Scientist: The target is the addiction module toxin RelE from Enterobacterales, possibly just one domain of it: MPELEWKRKADKQLSQIPEPYRSMIRDRIRELRNWPDVEHLVIEKLTDDKEQRRKLVVGNYRVLWKIVKGQPVVIEILEVLRRTSKTYSKR

The starting binder is an antibody Fv, numbered sequentially along each chain: VH: QVQLVQSGAEVKKPGASVKVSCKASGYTFTDYWIHWVRQAPGQGLEWMGRIFLEFEIPKYAPRLQDRVTMTRDTSTSTVYMELSSLRSEDTAVYYCARFNNNGRPGLDVWGQGTTVTVSS VL: DVVMTQSPLSLPVTLGQPASISCKSSQSIDNFNGDSLLNWFQQRPGQSPRRLIYKVSSRDSGVPDRFSGSGSGTDFTLKISRVEAEDVGVYYCMQSYQTPFTFGQGTRLEIK

How does it sit?

Colleague: None of these binders has been made or assayed, so structures and outcomes alike are predictions. The target loop from W35 to H40 is central. Heavy W33 and F52 rest against its W35 and P36, heavy R50 pairs with D37 and E39, heavy F99 and light F101 meet E39, and light L37 and Y97 meet H40. Farther out, heavy F55 reaches target I67 and K69, while light N33 hydrogen-bonds to the target backbone at V57 and G59.

Scientist: The first round changes F to E at heavy position 52, replacing the ring against target W35 and P36. What happens?

Colleague: The modelled interface improves greatly, and this becomes the parent sequence. Glutamate keeps both neighbours, while heavy K59 gains a salt bridge to target D37 and light Y97 a backbone hydrogen bond with target H40. A slimmer, polar side chain may let the whole loop settle better.

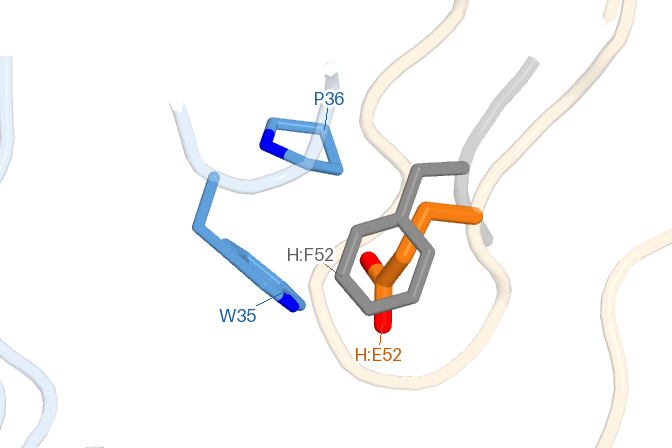
F to E at heavy position 52 beside target W35 and P36, with the old side chain gray, the new orange and target residues blue. Throughout, dashed lines are the polar contacts of just the one model drawn; the text goes by what most predictions agree on, which may be fewer bonds.

Scientist: And L to S at light position 37, where leucine lies against target H40?

Colleague: Computed binding goes down, so leucine stays. Serine makes no lasting contact, and heavy N101 loses its hydrogen bond to target L41. Serine is probably too short to support the histidine.

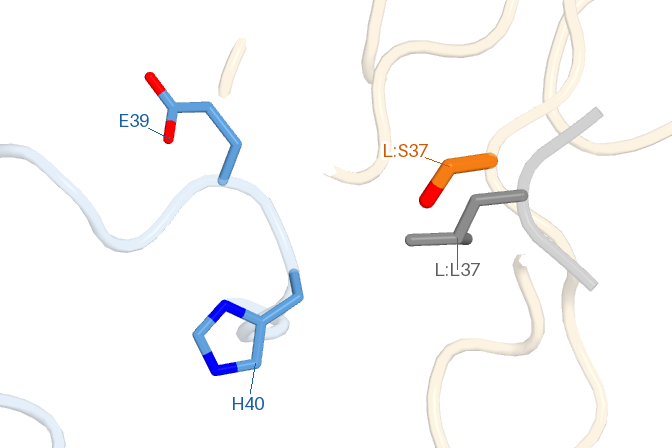
L to S at light position 37, with target E39 and H40.

Scientist: What about N to F at heavy position 101 with N to D at light position 31? The heavy asparagine bonds to the backbone of target L41, and the light one grazes target H40 and V42.

Colleague: The pair scores far below the parent sequence and is dropped. No reliable binding arrangement emerges, so contacts cannot tell us whether the bulky ring, the new charge or both are responsible.

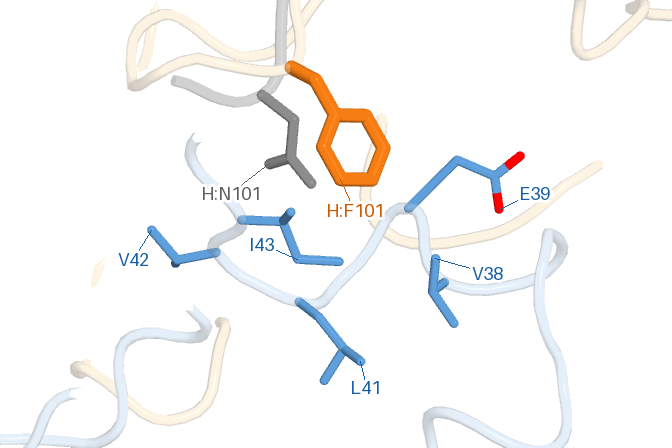
N to F at heavy position 101, with target V38, E39 and L41 to I43.

Scientist: Next is N to E at light position 33, which bonds to the target backbone at V57 and G59.

Colleague: Predicted binding is stronger, and the change is carried forward. Glutamate keeps the bond to target G59 and lies along V42, V57 and V58. Its extra methylene plausibly covers those valines while the tip still accepts a hydrogen bond.

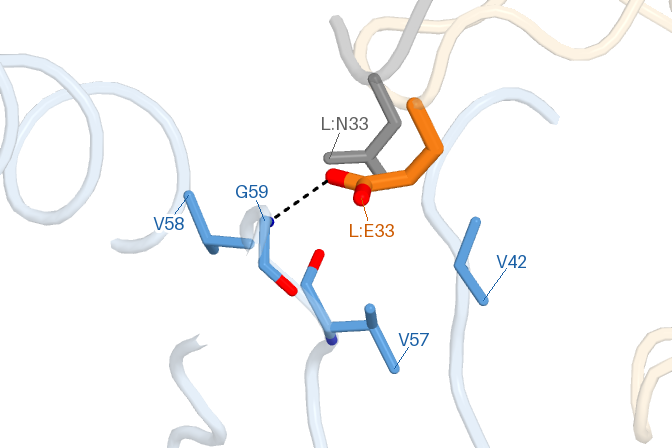
N to E at light position 33, with target V42 and V57 to G59.

Scientist: Heavy D31 forms a salt bridge with target K45, and heavy I57 touches target W35 and P36. How does D to E at position 31 fare alongside I to D at position 57?

Colleague: The modelled interface deteriorates sharply, and neither change is kept. The binder cannot be placed with confidence. Putting a charge against tryptophan and proline could be costly, but the two effects are not separated.

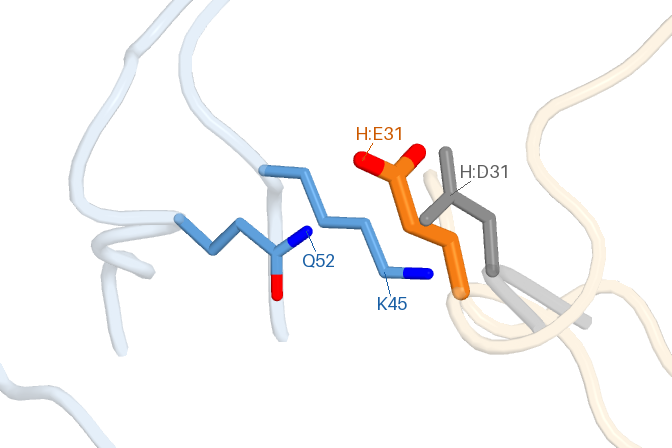
D to E at heavy position 31, with target K45 and Q52.

Scientist: Light position 33 now touches the target valines and bonds to G59. What does E to W do there?

Colleague: Computed binding goes down steeply, so glutamate remains. There is no trustworthy structure to inspect, though the rigid indole may be too large for a site that accommodates asparagine and glutamate.

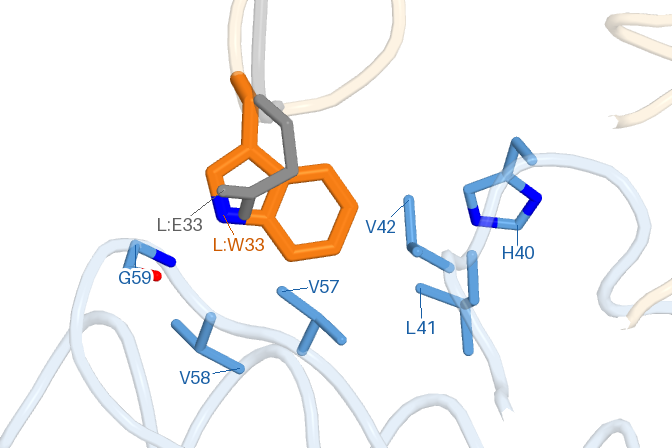
E to W at light position 33, with target H40 to V42 and V57 to G59.

Scientist: This round combines F to L at heavy position 55 with N to G at heavy position 102. The phenylalanine contacts target W35, I67 and K69, while the asparagine only brushes target I43, E44 and K45.

Colleague: Together they score above the parent sequence and replace it. Leucine fits against target I67, K69 and V73, and glycine bonds backbone to backbone with target I43. Heavy E52 also gains a hydrogen bond to target W35. Glycine may let its loop approach the strand, and leucine may suit the aliphatic patch, but neither can be credited alone.

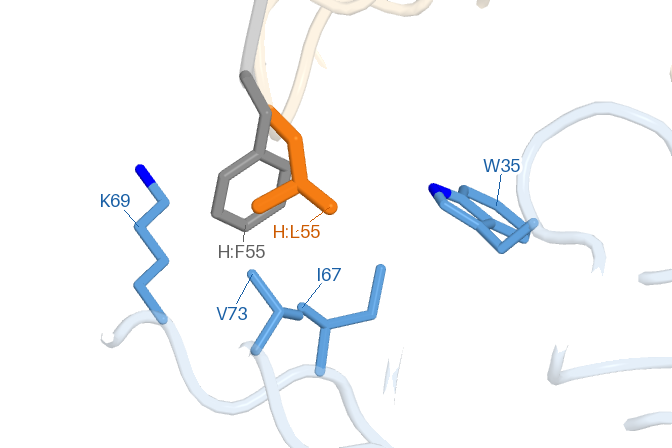
F to L at heavy position 55, with target W35, I67, K69 and V73.

Scientist: How about F to Y at light position 32, whose ring sits against target R28 and H40?

Colleague: Predicted binding is essentially unchanged, and phenylalanine is retained. Tyrosine additionally touches target L41, V57 and V58 and bonds to the backbone of V42 and V57. However, heavy D31 loses its salt bridge and heavy N101 its bond to target L41, so gains and losses may cancel.

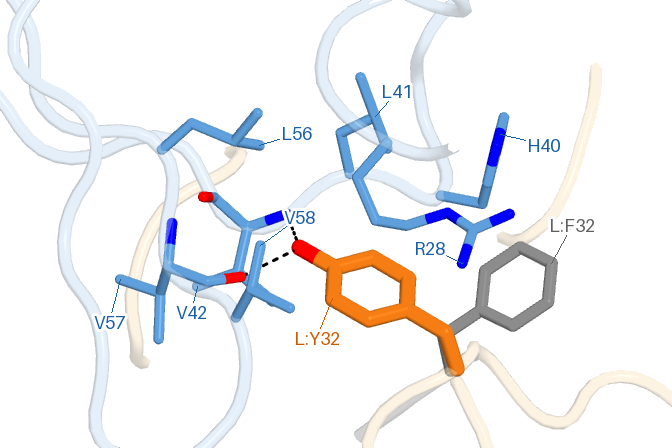
F to Y at light position 32, with target R28, H40 to V42 and L56 to V58.

Scientist: Heavy W33 covers target W35, P36 and E39. What comes of W to Y at position 33?

Colleague: It scores level with the parent sequence, which stands. Tyrosine touches target P36 and bonds to its backbone, while heavy L55 and I57 pick up target W35. Those neighbours seem to compensate for the smaller ring.

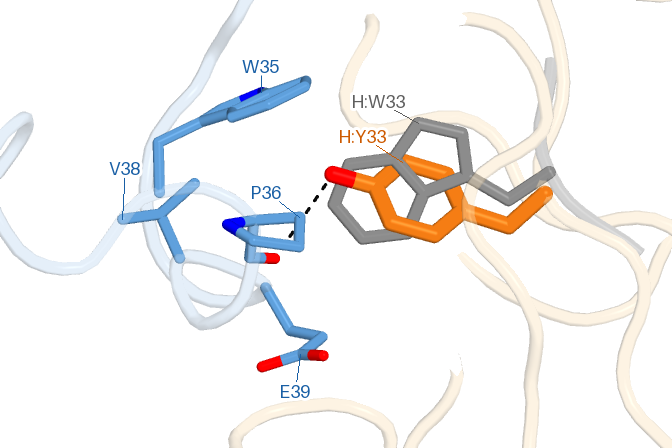
W to Y at heavy position 33, with target W35, P36, V38 and E39.

Scientist: And E to A at heavy position 54? That glutamate pairs with target K45, leans on K69 and bonds to it through its own backbone.

Colleague: Computed binding holds steady, and the change is not adopted. Alanine retains only the backbone bond to target K69, which suggests that the salt bridge here adds little overall.

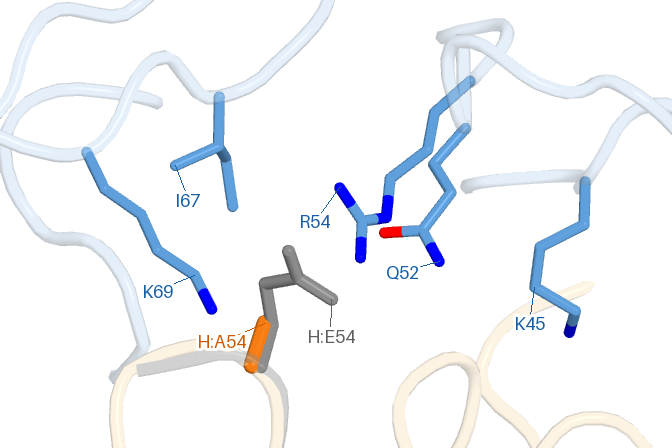
E to A at heavy position 54, with target K45, Q52, R54, I67 and K69.

Scientist: What of N to L at heavy position 101, where asparagine now bonds to the target backbone at L41 and I43?

Colleague: The modelled interface is about as good as before, so asparagine stays. Leucine keeps the backbone bond with target I43 and trades the L41 bond for contact with W35, E39 and I43. Since a hydrophobic residue is tolerated, the earlier pair containing phenylalanine probably suffered from more than a lost hydrogen bond.

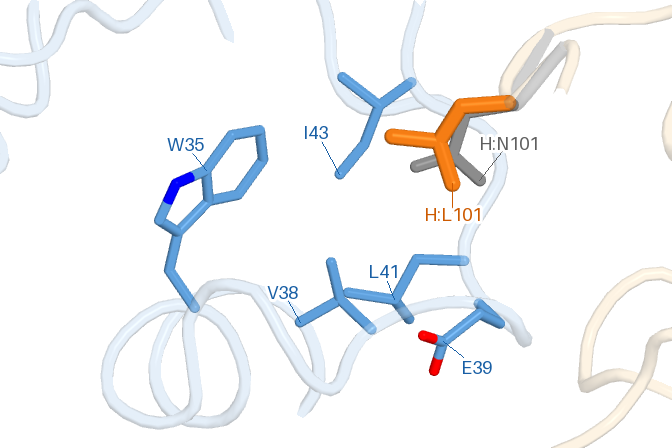
N to L at heavy position 101, with target W35, V38, E39, L41 and I43.

Scientist: Then comes F to I at heavy position 99, replacing a ring that rests on target E39.

Colleague: Predicted binding is weaker, and the ring is kept. Isoleucine has no stable contact, and heavy W33 and R50 also lose their hold on target E39. The phenylalanine may position that glutamate for its other partners, which a shorter, branched side chain would do poorly.

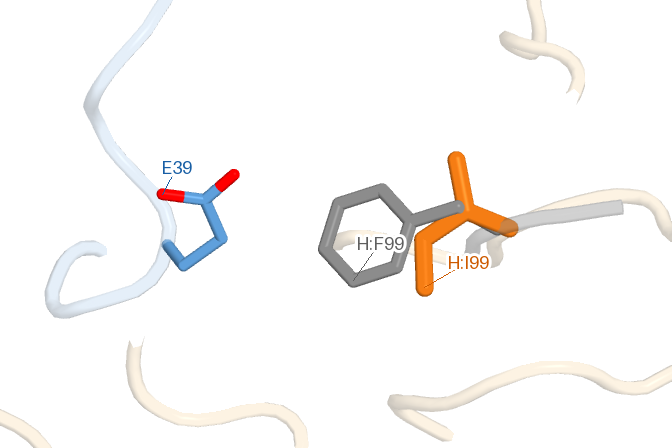
F to I at heavy position 99, with target E39.

Scientist: Returning to the tryptophan over target W35, P36 and E39, what does W to K at heavy position 33 give?

Colleague: Computed binding hardly moves, leaving the parent sequence in place. Lysine touches target P36, bonds to its backbone and forms a salt bridge with E39, while heavy R50 loses its own bridge to that residue. One positive partner apparently substitutes for another.

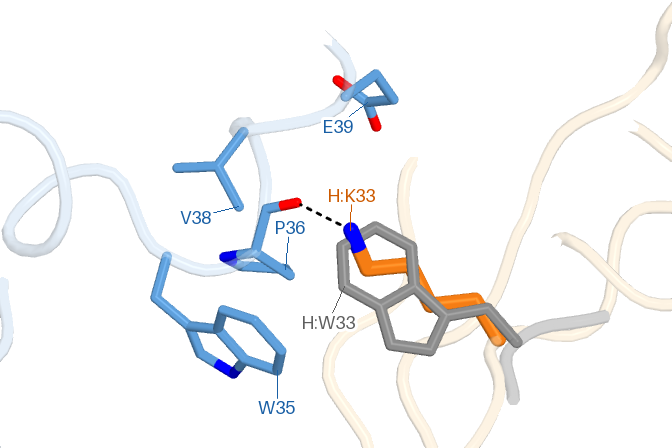
W to K at heavy position 33, with target W35, P36, V38 and E39.

Scientist: Heavy E52 lies against target W35 and P36 and hydrogen-bonds to the tryptophan. What about E to L at position 52?

Colleague: That scores below the parent sequence and is set aside. Leucine touches only target W35, without the hydrogen bond. With phenylalanine also trailing glutamate, this position seems to prefer a polar tip despite its hydrophobic neighbours.

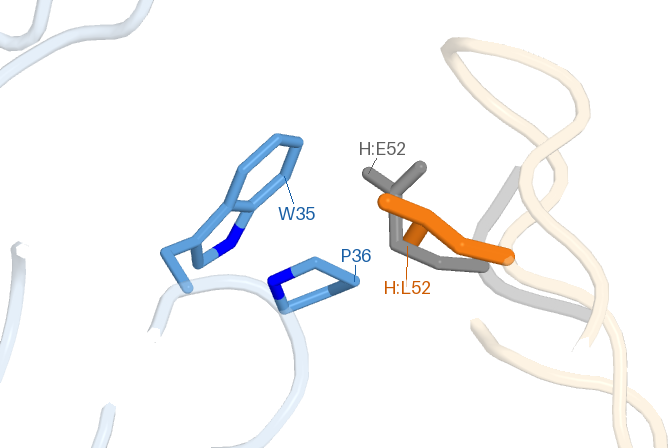
E to L at heavy position 52, with target W35 and P36.

Scientist: And T to R at light position 99, where threonine contacts target E39?

Colleague: The modelled interface deteriorates, so threonine remains. Arginine forms salt bridges with target D37 and E39, but heavy W33, R50 and F99 all lose their interactions with E39. The added charge likely disrupts a network worth more than its own bridges.

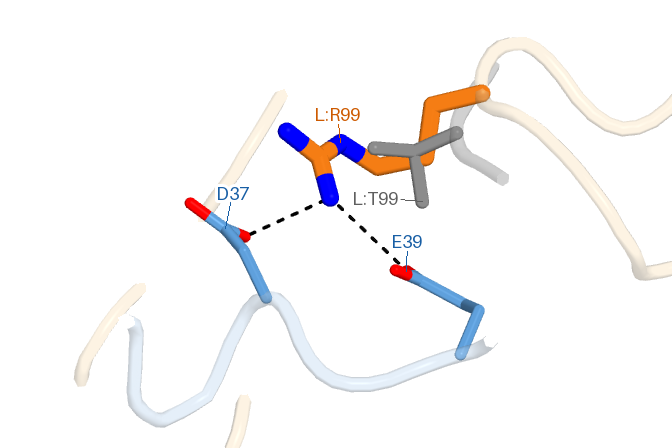
T to R at light position 99, with target D37 and E39.

Scientist: Heavy R50 touches target P36 and pairs with D37 and E39. How does R to K at position 50 compare?

Colleague: Predicted binding is much the same, and arginine is retained. Lysine preserves the salt bridges and bonds to the backbone of target P36, suggesting that positive charge matters more here than the shape of the group carrying it.

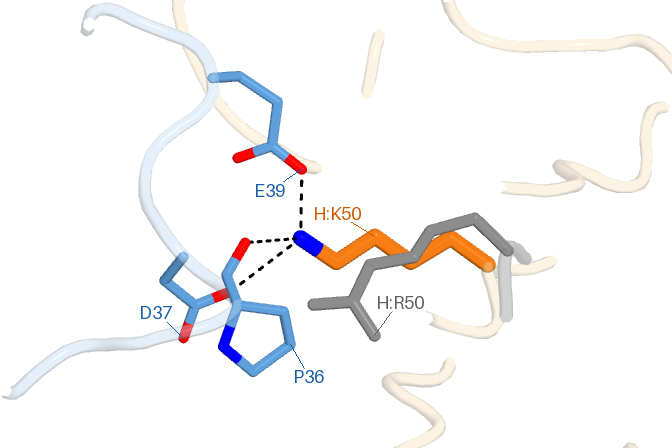
R to K at heavy position 50, with target P36, D37 and E39.

Scientist: Which design comes out best overall?

Colleague: The one with F to E at heavy position 52, F to L at heavy position 55, N to G at heavy position 102 and N to E at light position 33. It scores far above the start, with a confidently predicted interface. Its sequence is: VH: QVQLVQSGAEVKKPGASVKVSCKASGYTFTDYWIHWVRQAPGQGLEWMGRIELELEIPKYAPRLQDRVTMTRDTSTSTVYMELSSLRSEDTAVYYCARFNNGGRPGLDVWGQGTTVTVSS VL: DVVMTQSPLSLPVTLGQPASISCKSSQSIDNFEGDSLLNWFQQRPGQSPRRLIYKVSSRDSGVPDRFSGSGSGTDFTLKISRVEAEDVGVYYCMQSYQTPFTFGQGTRLEIK

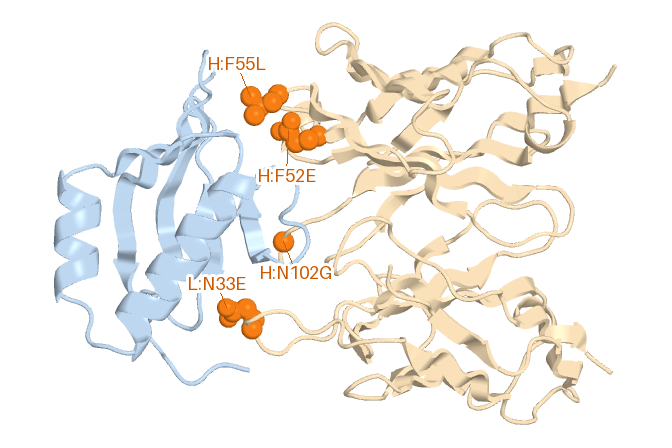
The final complex, with the target pale blue, the binder pale orange and side chains that differ from the start as orange spheres.

Scientist: So what does this target want from a binder?

Colleague: The predictions favor a close fit around its loop from W35 to H40. That means positive residues at heavy 50 and 59 facing the acidic side chains, phenylalanine at heavy 99 against target E39, leucine over serine at light 37, and glutamate at heavy 52 beside target W35. On the flanks, they favor glutamate at light 33 along the target valines, and leucine at heavy 55 together with glycine at heavy 102.

There is some latitude at heavy 33, 54 and 101 and at light 32, where different contacts bring no clear computed gain. The predictions argue against hydrophobic residues at heavy 52, tryptophan at light 33 and a competing arginine at light 99. They also disfavor phenylalanine at heavy 101 with aspartate at light 31, and glutamate at heavy 31 with aspartate at heavy 57, though those are judged only as pairs.